# Editing a minibinder against a Paenibacillus sugar deacetylase

Our target was a sugar deacetylase from Paenibacillus.

Target sequence: MGTVKKQGLSRTAGWLVLAALGAALFIQPGPAGAAAAEAGERVRLPAGMQVEHAVPAPKASKKLAIVIDDLGNDMDGTQEIMNMPIKLTVAVMPFMRTTERDARMAHERGFDVLVHLPMEPNHGKPEWLGPGAIMSSLSDSEVRTRVEQAIDNVPYAVGINNHMGSKITADPRIMSIVLDVCRERGLFFLDSRTNYKTVVGKLCKEKGMPDIGNQFFLDDQYNQQHISKQMGKVMNWMRDHDSCIIIGHVGVPGTKTAGVIRGSIKQMPQDVEYVTLSEFVRNQSGNPILRGLWP

Starting minibinder: RPLTSDQQDALETLKSMRREAEKGNLFFGAGINLAAIADSIDSGEPPDFDDFEESAGDYSSMSREELIARLDELIAQIEALAAE

This is the structural model for those sequences.
């Protein structure tokens, strides 16, 4: 939705609305409010006392999950991503030439693997969806079958996210089925937030599933300056927030995205920990809705 | 004459897109607008991607072969600027 949201603000505003809702979910009044008076922030002693007492500050209290989409296609940036010295999550497209290779390689490196499920967008070519795409024209049973086959095709998967999917993520019939299959198979769903009218968060709440979505895309424009600017926004976000999920891609932006990620490691605030997405979800276990769904 | 940083960035993006199209990987999304790059070559100004949404990828109606031909045209145009 570039033109209607073509101002950086419109895409940012759509994501900021979702990010603000996501930030509200992270700022639960319970333990966090009590922790400001209790343990966490209250035990965050004046800097001098922490140094003098040699009490280690809690290690990395903030969590950053970086998700890299479009694996399975042997595209530019794949090797650079696989060689990252930080924990990543990779989203691997099913039924592609390097699906099994990329999933195995990521798993062996301690990364999480997602099924990168092709889903019909509002606009764009059908050829860009890839095999097994979830389309609005499918029956309920066809949707279920395609989701199950995609999960079976991608080894080590701990979750699913959408490849494109601006039309499907706004469709309550189809997304209800997708989420039901995720629940039955013990997988979480990451909403890649390609449409601000997404119904995923509402359905996850109704089904008692984790509501997980990205705050930023790194490479929604493929130029170097934009990708660097987006990482700067991530670093600023982490100054004021305890958690962030970001999405980048292999392919046309892939080497630039990987380069920006690698270059950012030494510049990231030291209280930020890079986590896999499953670790991210477990770290939110203080949220009663999320705890009830995920082990 | 060296390319500007924006021209070099566009050239790298087009070459990657061409390489992926040769492999049959057509998952380009909305991250590039070929017309905006063409206008940038003619004007010398950085490309304006703000109108990108309505194009939905201005290559969306092209065959793979048409896309490669268009990419080759744009690549050659940028490379000609470096030779001037």
């Amino acid at each position: 939705m570039g033109t209607v949201k073509k101002q950086g603000l419109s895409r940012t505003a759509g994501w900021l609305v979702l990010a603000a809702l996501g930030a509200a979910l992270f700022i639960q009044p319970g333990p966090a409010g009590a922790a400001a008076a209790e343990a966490g922030e209250r035990v965050r002693l004046p800097a001098g006392m922490q140094v003098e007492h040699a009490v280690p500050a809690p290690k990395a209290s903030k969590k950053l999950a970086i998700v890299i989409d479009d694996l399975g296609n042997d595209m530019d940036g794949t090797q650079e991503i696989m060689n990252m010295p930080i924990k990543l999550t990779v989203a691997v497209m099913p039924f592609m030439r390097t699906t099994e290779r990329d999933a195995r390689m990521a798993h062996e490196r301690g990364f999480d693997v997602l099924v990168h499920l092709p889903m019909e967008p509002n606009h764009g070519k059908p050829e860009w969806l890839g095999p097994g795409a979830i389309m609005s024209s499918l029956s309920d049973s066809e949707v279920r079958t395609r989701v199950e086959q995609a999960i079976d095709n991608v080894p080590y998967a701990v979750g699913i996210n959408n490849h494109m999917g601006s039309k499907i993520t706004a469709d309550p019939r189809i997304m209800s089925i997708v989420l039901d299959v995720c629940r039955e198979r013990g997988l979480f769903f990451l909403d890649s937030r390609t449409n601000y009218k997404t119904v995923v968060g509402k359905l996850c709440k109704e089904k008692g599933m984790p509501d997980i979505g990205n705050q930023f895309f790194l490479d929604d424009q493929y130029n170097q300056q934009h990708i660097s600017k987006q990482m700067g926004k991530v670093m600023n976000w982490m100054r004021d927030h305890d958690s962030c999920i970001i999405i980048g891609h292999v392919g046309v932006p892939g080497t630039k995205t990987a380069g920006v990620i690698r270059g950012s490691i030494k510049q990231m605030p030291q209280d930020v920990e890079y986590v896999t997405l499953s670790e991210f979800v477990r770290n939110q276990s203080g949220n009663p809705i999320l705890r009830g769904l995920w082990p | 004459r060296p390319l500007t940083s924006d021209q070099q960035d566009a050239l790298e993006t087009l070459k990657s897109m061409r390489r992926e199209a040769e492999k049959g990987n057509l998952f380009f999304g909305a991250g590039i607008n070929l017309a905006a790059i063409a206008d940038s070559i003619d004007s010398g100004e950085p490309p304006d991607f703000d109108d990108f949404e309505e194009s939905a990828g201005d290559y969306s109606s092209m065959s793979r072969e048409e896309l490669i031909a268009r990419l080759d045209e744009l690549i050659a145009q940028i490379e000609a600027l470096a030779a001037e």

Every structure and binding outcome here came from computational prediction, and none was measured.

## M17Y and Y59M

For the first candidate, M17Y with Y59M, the predicted affinity declined. The binder's Met17 had rested against target Val252, and its Tyr59 against target Trp128. The edited binder could not be placed reliably, so we had no new contacts to inspect, and neither edit could be blamed alone. The starting design remained the incumbent, our best so far.

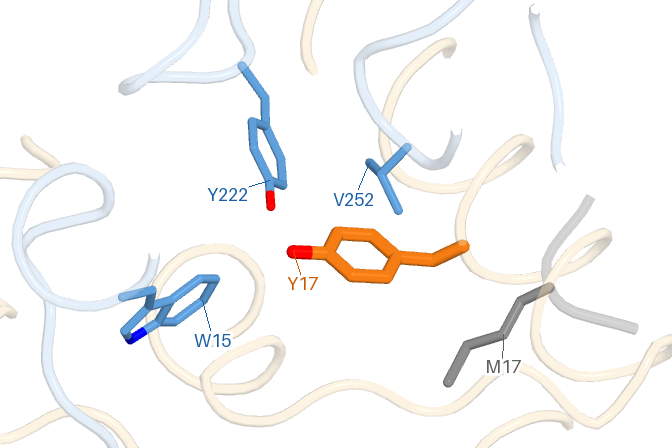
M17Y, with the old side chain in gray, the new one in orange, and target Trp15, Tyr222 and Val252 in blue. Throughout, dashed lines are the polar contacts of just the one model drawn; the discussion ignores those that don't recur across predictions.

## E20Q

Modeling suggested that, upon E20Q, the binder lost affinity. Glu20, in its first helix, had touched target Met75 and hydrogen-bonded to the backbone of target Asp76, despite their like charges. Gln20 removed that repulsion and kept Met75, but bonded to the Asp76 side chain instead, and the binder shifted. Perhaps the backbone bond was worth more than the repulsion cost.

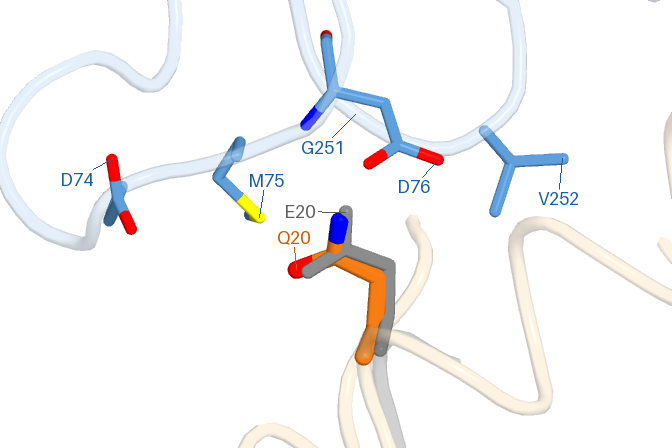
E20Q beside target Asp74, Met75, Asp76, Gly251 and Val252.

## D9E, F28L and E53Q

Applied to the incumbent, D9E, F28L and E53Q were predicted to disfavor binding. On the binder, Glu9 kept the salt bridge to target Lys256, and position 53 still had no lasting contact. Leu28, however, lay against target Trp128, whereas Phe28 had met Val252. The binder moved and lost its backbone bonds to target Lys125, though we could not trace the decline to any one edit.

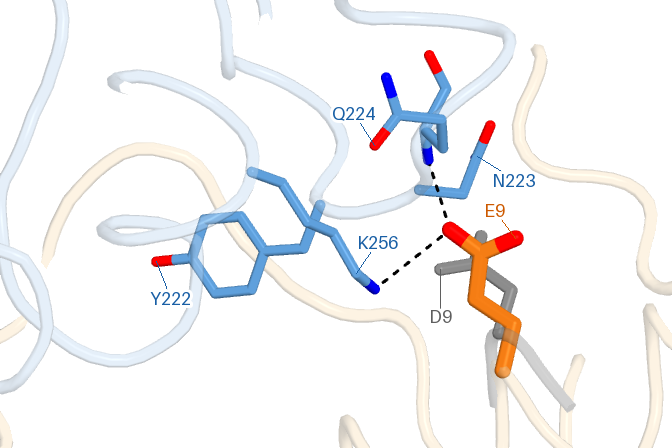
D9E beside target Tyr222, Asn223, Gln224 and Lys256.

## S16T, I32S and D51N

There was reason to expect that S16T, I32S and D51N made binding neither stronger nor weaker. Binder position 16 kept target Val252 but lost its hydrogen bond to Asp76, position 32 let go of target Tyr222, and position 51 stayed unengaged. New bonds from binder Ala30 and Asn33 to target Tyr222 may have compensated. The incumbent stayed.

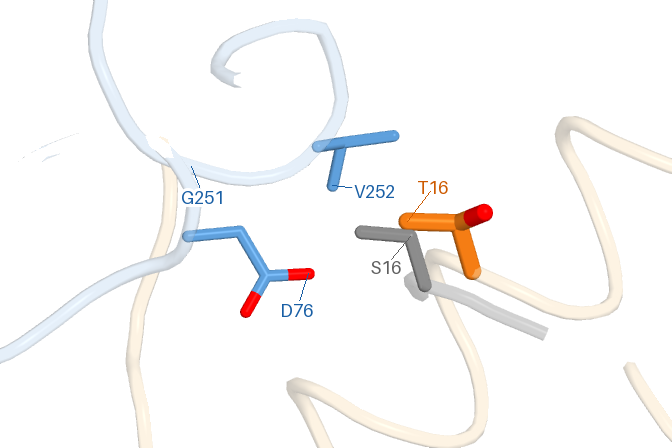
S16T near target Asp76, Gly251 and Val252.

## E20R and F49Q

For the candidate with E20R and F49Q, the computed affinity fell sharply. One edit reversed the binder's charge beside target Asp76, and the other removed a ring that had leaned on target Gln221. Arginine next to aspartate sounded attractive, yet no dependable bound structure emerged, so contacts could not explain the drop.

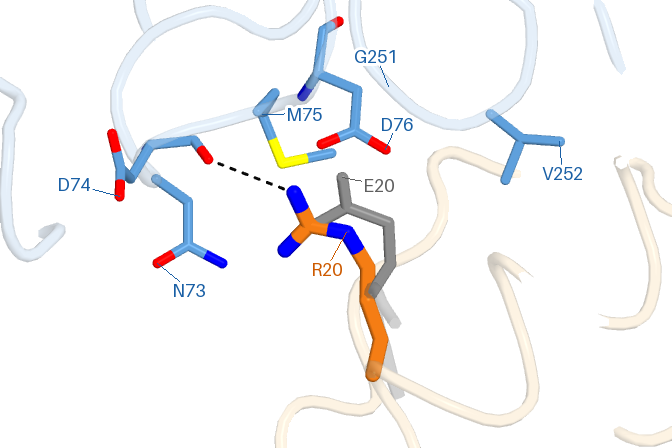
E20R with target Asn73 through Asp76, Gly251 and Val252.

## F27M

Modeling suggested that F27M cost the binder affinity. Phe27, in the loop after its first helix, had nestled among target Asn73, Met75, Met93, Met96, Trp128 and His163. Methionine reached only Met93, Met96 and Trp128. In this arrangement, a flexible chain probably filled the pocket less well than the ring.

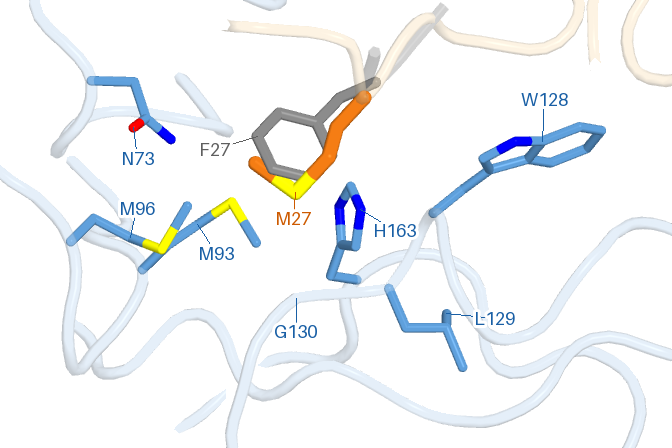
F27M among target residues including Asn73, Met93, Met96, Trp128 and His163.

## E53D

Applied to the incumbent, E53D was binding-neutral in the prediction. Neither acid at this binder loop position held on to the target, which plausibly explained the indifference. The binder shifted and its Ser60 lost a bond to target Lys125, at no evident cost. The edit was not kept.

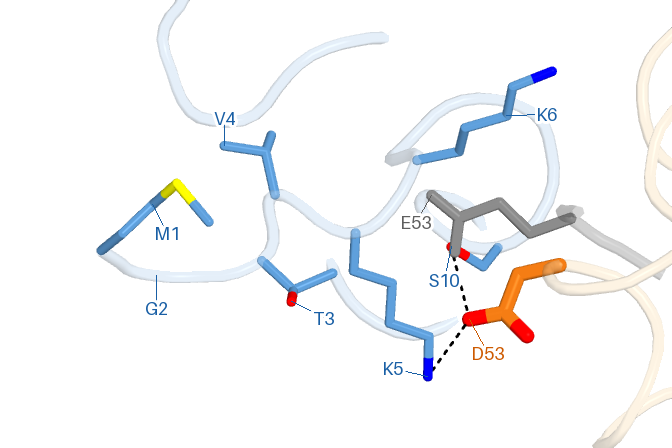
E53D with target Met1 through Lys6 and Ser10.

## F52W

With F52W, we could expect binding to be about as strong as before. Binder Phe52 had lacked a stable partner, while the larger tryptophan reached target Gln221. Nearby, binder Phe49 gained contacts with target Gln221 and Asn223, but Ser60 again lost its bond to target Lys125. The added contact brought no net benefit, and the starting design remained the incumbent.

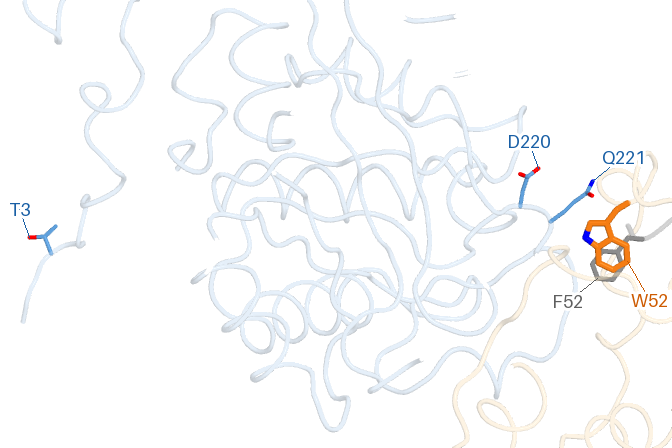
F52W near target Thr3, Asp220 and Gln221.

## F28E and F49Y

For the candidate with F28E and F49Y, the predicted affinity improved. Where binder Phe28 had touched target Val252, Glu28 lay against Met164 and used its backbone to bond to target Tyr222. Binder Tyr49 kept target Gln221 and added Asn223.

The binder also resettled, with its Phe27 leaving target Asn73 and Met93 for Val252. More polar side chains may have suited this new seating, though we could not divide the credit. Both edits entered the new incumbent.

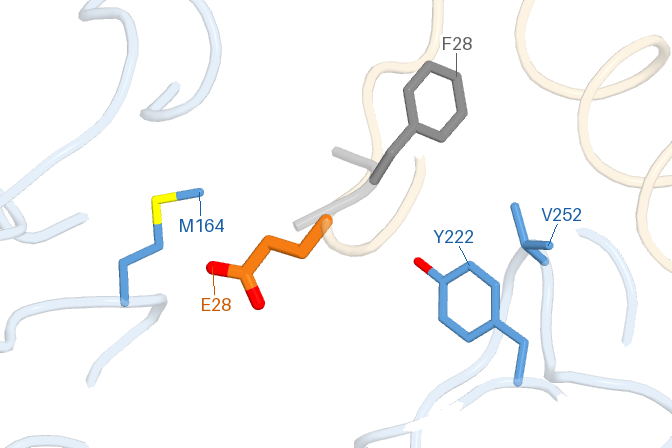
F28E with target Met164, Tyr222 and Val252.

## R19L and E53R

Modeling suggested that, upon R19L and E53R, the binder lost affinity. Leucine in the first helix gave up Arg19's salt bridge to target Asp76. Binder position 53, which by now touched target Lys6, formed a salt bridge to Asp220 instead. One reading was that the Asp76 bridge mattered more, although hydrogen bonds elsewhere changed too.

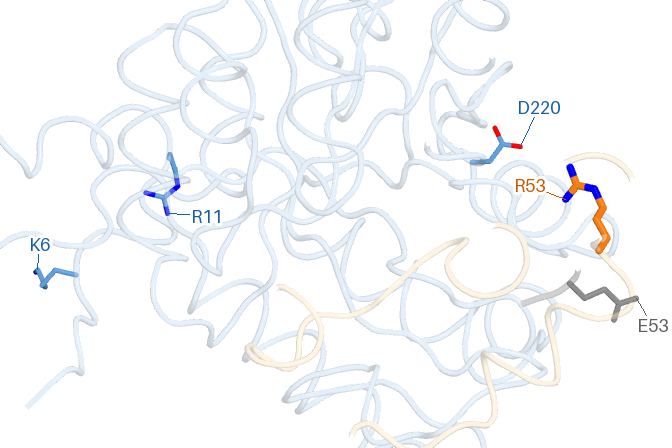
E53R with target Lys6, Arg11 and Asp220.

## E12D and K23F

Applied to the incumbent, E12D and K23F were computed to be binding-neutral. Binder Glu12 had only grazed target Lys256, and Asp12 made no lasting contact. Binder Lys23 had bonded to target Asp74, Asp76 and Arg97, while Phe23 merely brushed Asn73. New bonds from binder Asn33 and Arg64 may have offset those losses. Neither edit was carried forward from this candidate.

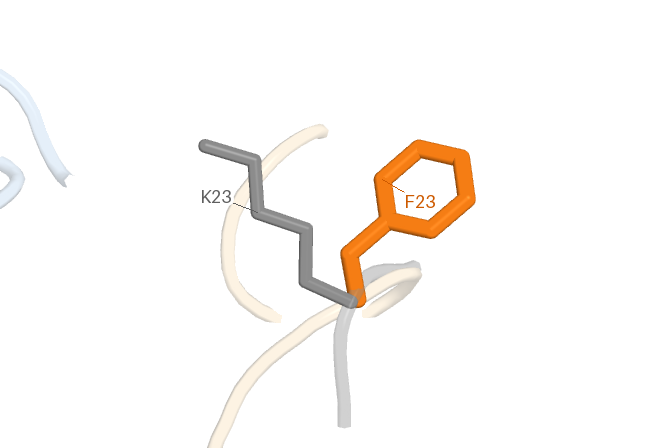
K23F, with the old binder laid onto the new pose and no target residue close enough to draw.

## F27N

There was reason to expect that F27N made binding much stronger. Remember that binder Phe27 had moved, and now touched only target Val252. Asn27 hydrogen-bonded to target Asp70 and to the backbone of Val250 and Val252. An amide can both donate and accept hydrogen bonds, so it probably satisfied polar groups that the ring could not. Methionine, tried in the earlier arrangement, had offered no comparable chemistry. This candidate became the incumbent.

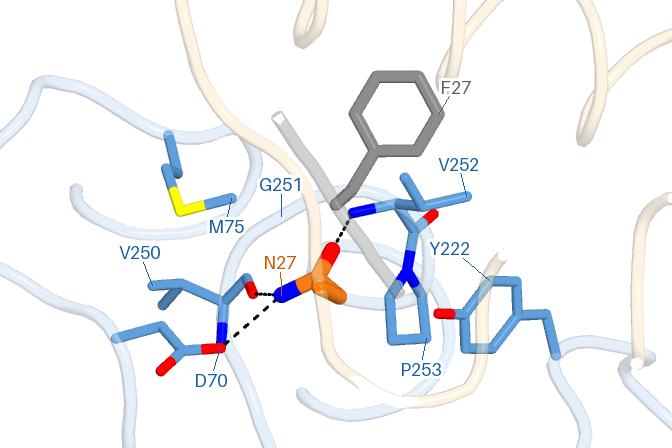
F27N among target Asp70, Met75, Tyr222 and Val250 through Pro253.

## D9E, E12D and F52I

For the candidate with D9E, E12D and F52I, the modeled affinity rose. The binder's longer Glu9 preserved Asp9's contacts with target Asn223, Gln224 and Lys256, and added packing against that lysine. Asp12 and Ile52 had no regular partners, while binder Tyr49 traded packing on target Asn223 for a hydrogen bond.

It was tempting to credit Glu9, but it was never tested alone and had also appeared in a losing candidate. All three edits passed into the new incumbent.

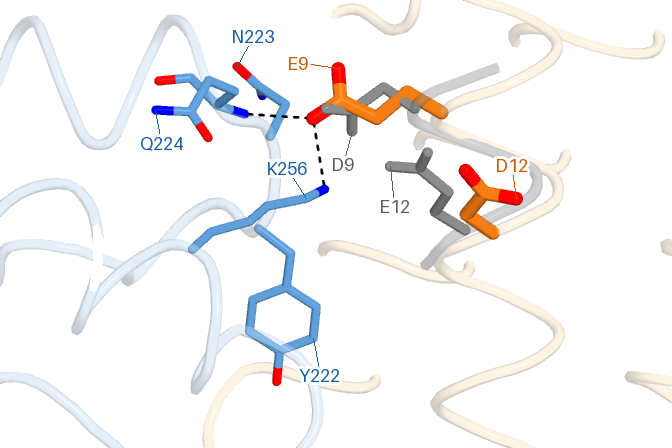
D9E and E12D near target Tyr222, Asn223, Gln224 and Lys256.

## G31A and I32V

Modeling suggested that, upon G31A and I32V, the binder retained its affinity. In the incumbent, neither of these second-helix positions had consistently met the target. Ala31 now reached target Trp128, while Val32 stayed free. The binder shifted, and its Asn27 and Glu28 lost their bonds to the target backbone, perhaps cancelling the gain. The incumbent stood.

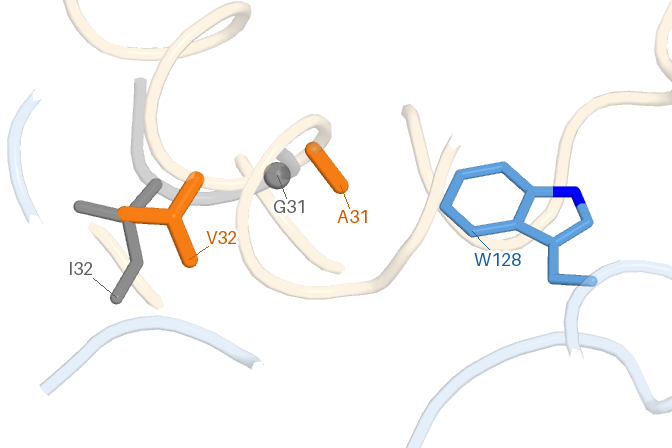
G31A and I32V with target Trp128.

## D9E, E12D, F27N, F28E, F49Y and F52I together

The best design overall carried these six edits. It was predicted to bind far better than the start, with a confidently modeled interface.

Final minibinder: RPLTSDQQEALDTLKSMRREAEKGNLNEGAGINLAAIADSIDSGEPPDYDDIEESAGDYSSMSREELIARLDELIAQIEALAAE

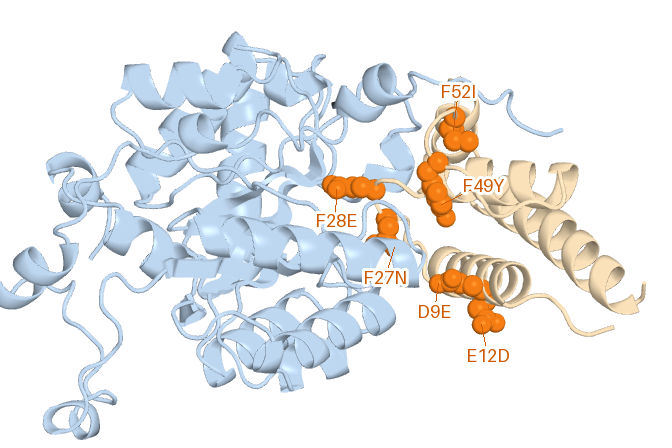
The final complex, with the target in pale blue, the binder in pale orange and the side chains that differ from the start as orange spheres.

So what did this target want? The predictions most clearly favored a small amide at binder position 27, facing target Asp70 and the backbone of Val250 and Val252. That gain came with binder Glu28 and Tyr49 already in place, a polar side chain by target Met164 and a hydroxyl-bearing ring by Gln221 and Asn223.

Along the binder's first helix, the favored design had an acid at position 9 for target Lys256, methionine at 17 against target Tyr222 and Val252, and Arg19 and Glu20 meeting the side chain and backbone of target Asp76, respectively. Binder Asn25 and Asn33 added hydrogen bonds, while Leu26, Arg64 and Leu67 covered target Trp128.

The predictions disfavored glutamine at binder position 20, methionine at 27, and the combinations that replaced Met17, Arg19 or Glu20. Extra bulk at 31 or 52 brought no clear gain. On balance, they favored keeping the first helix's packing and charge pairs while giving the following loop well-placed hydrogen bonds to the target's backbone.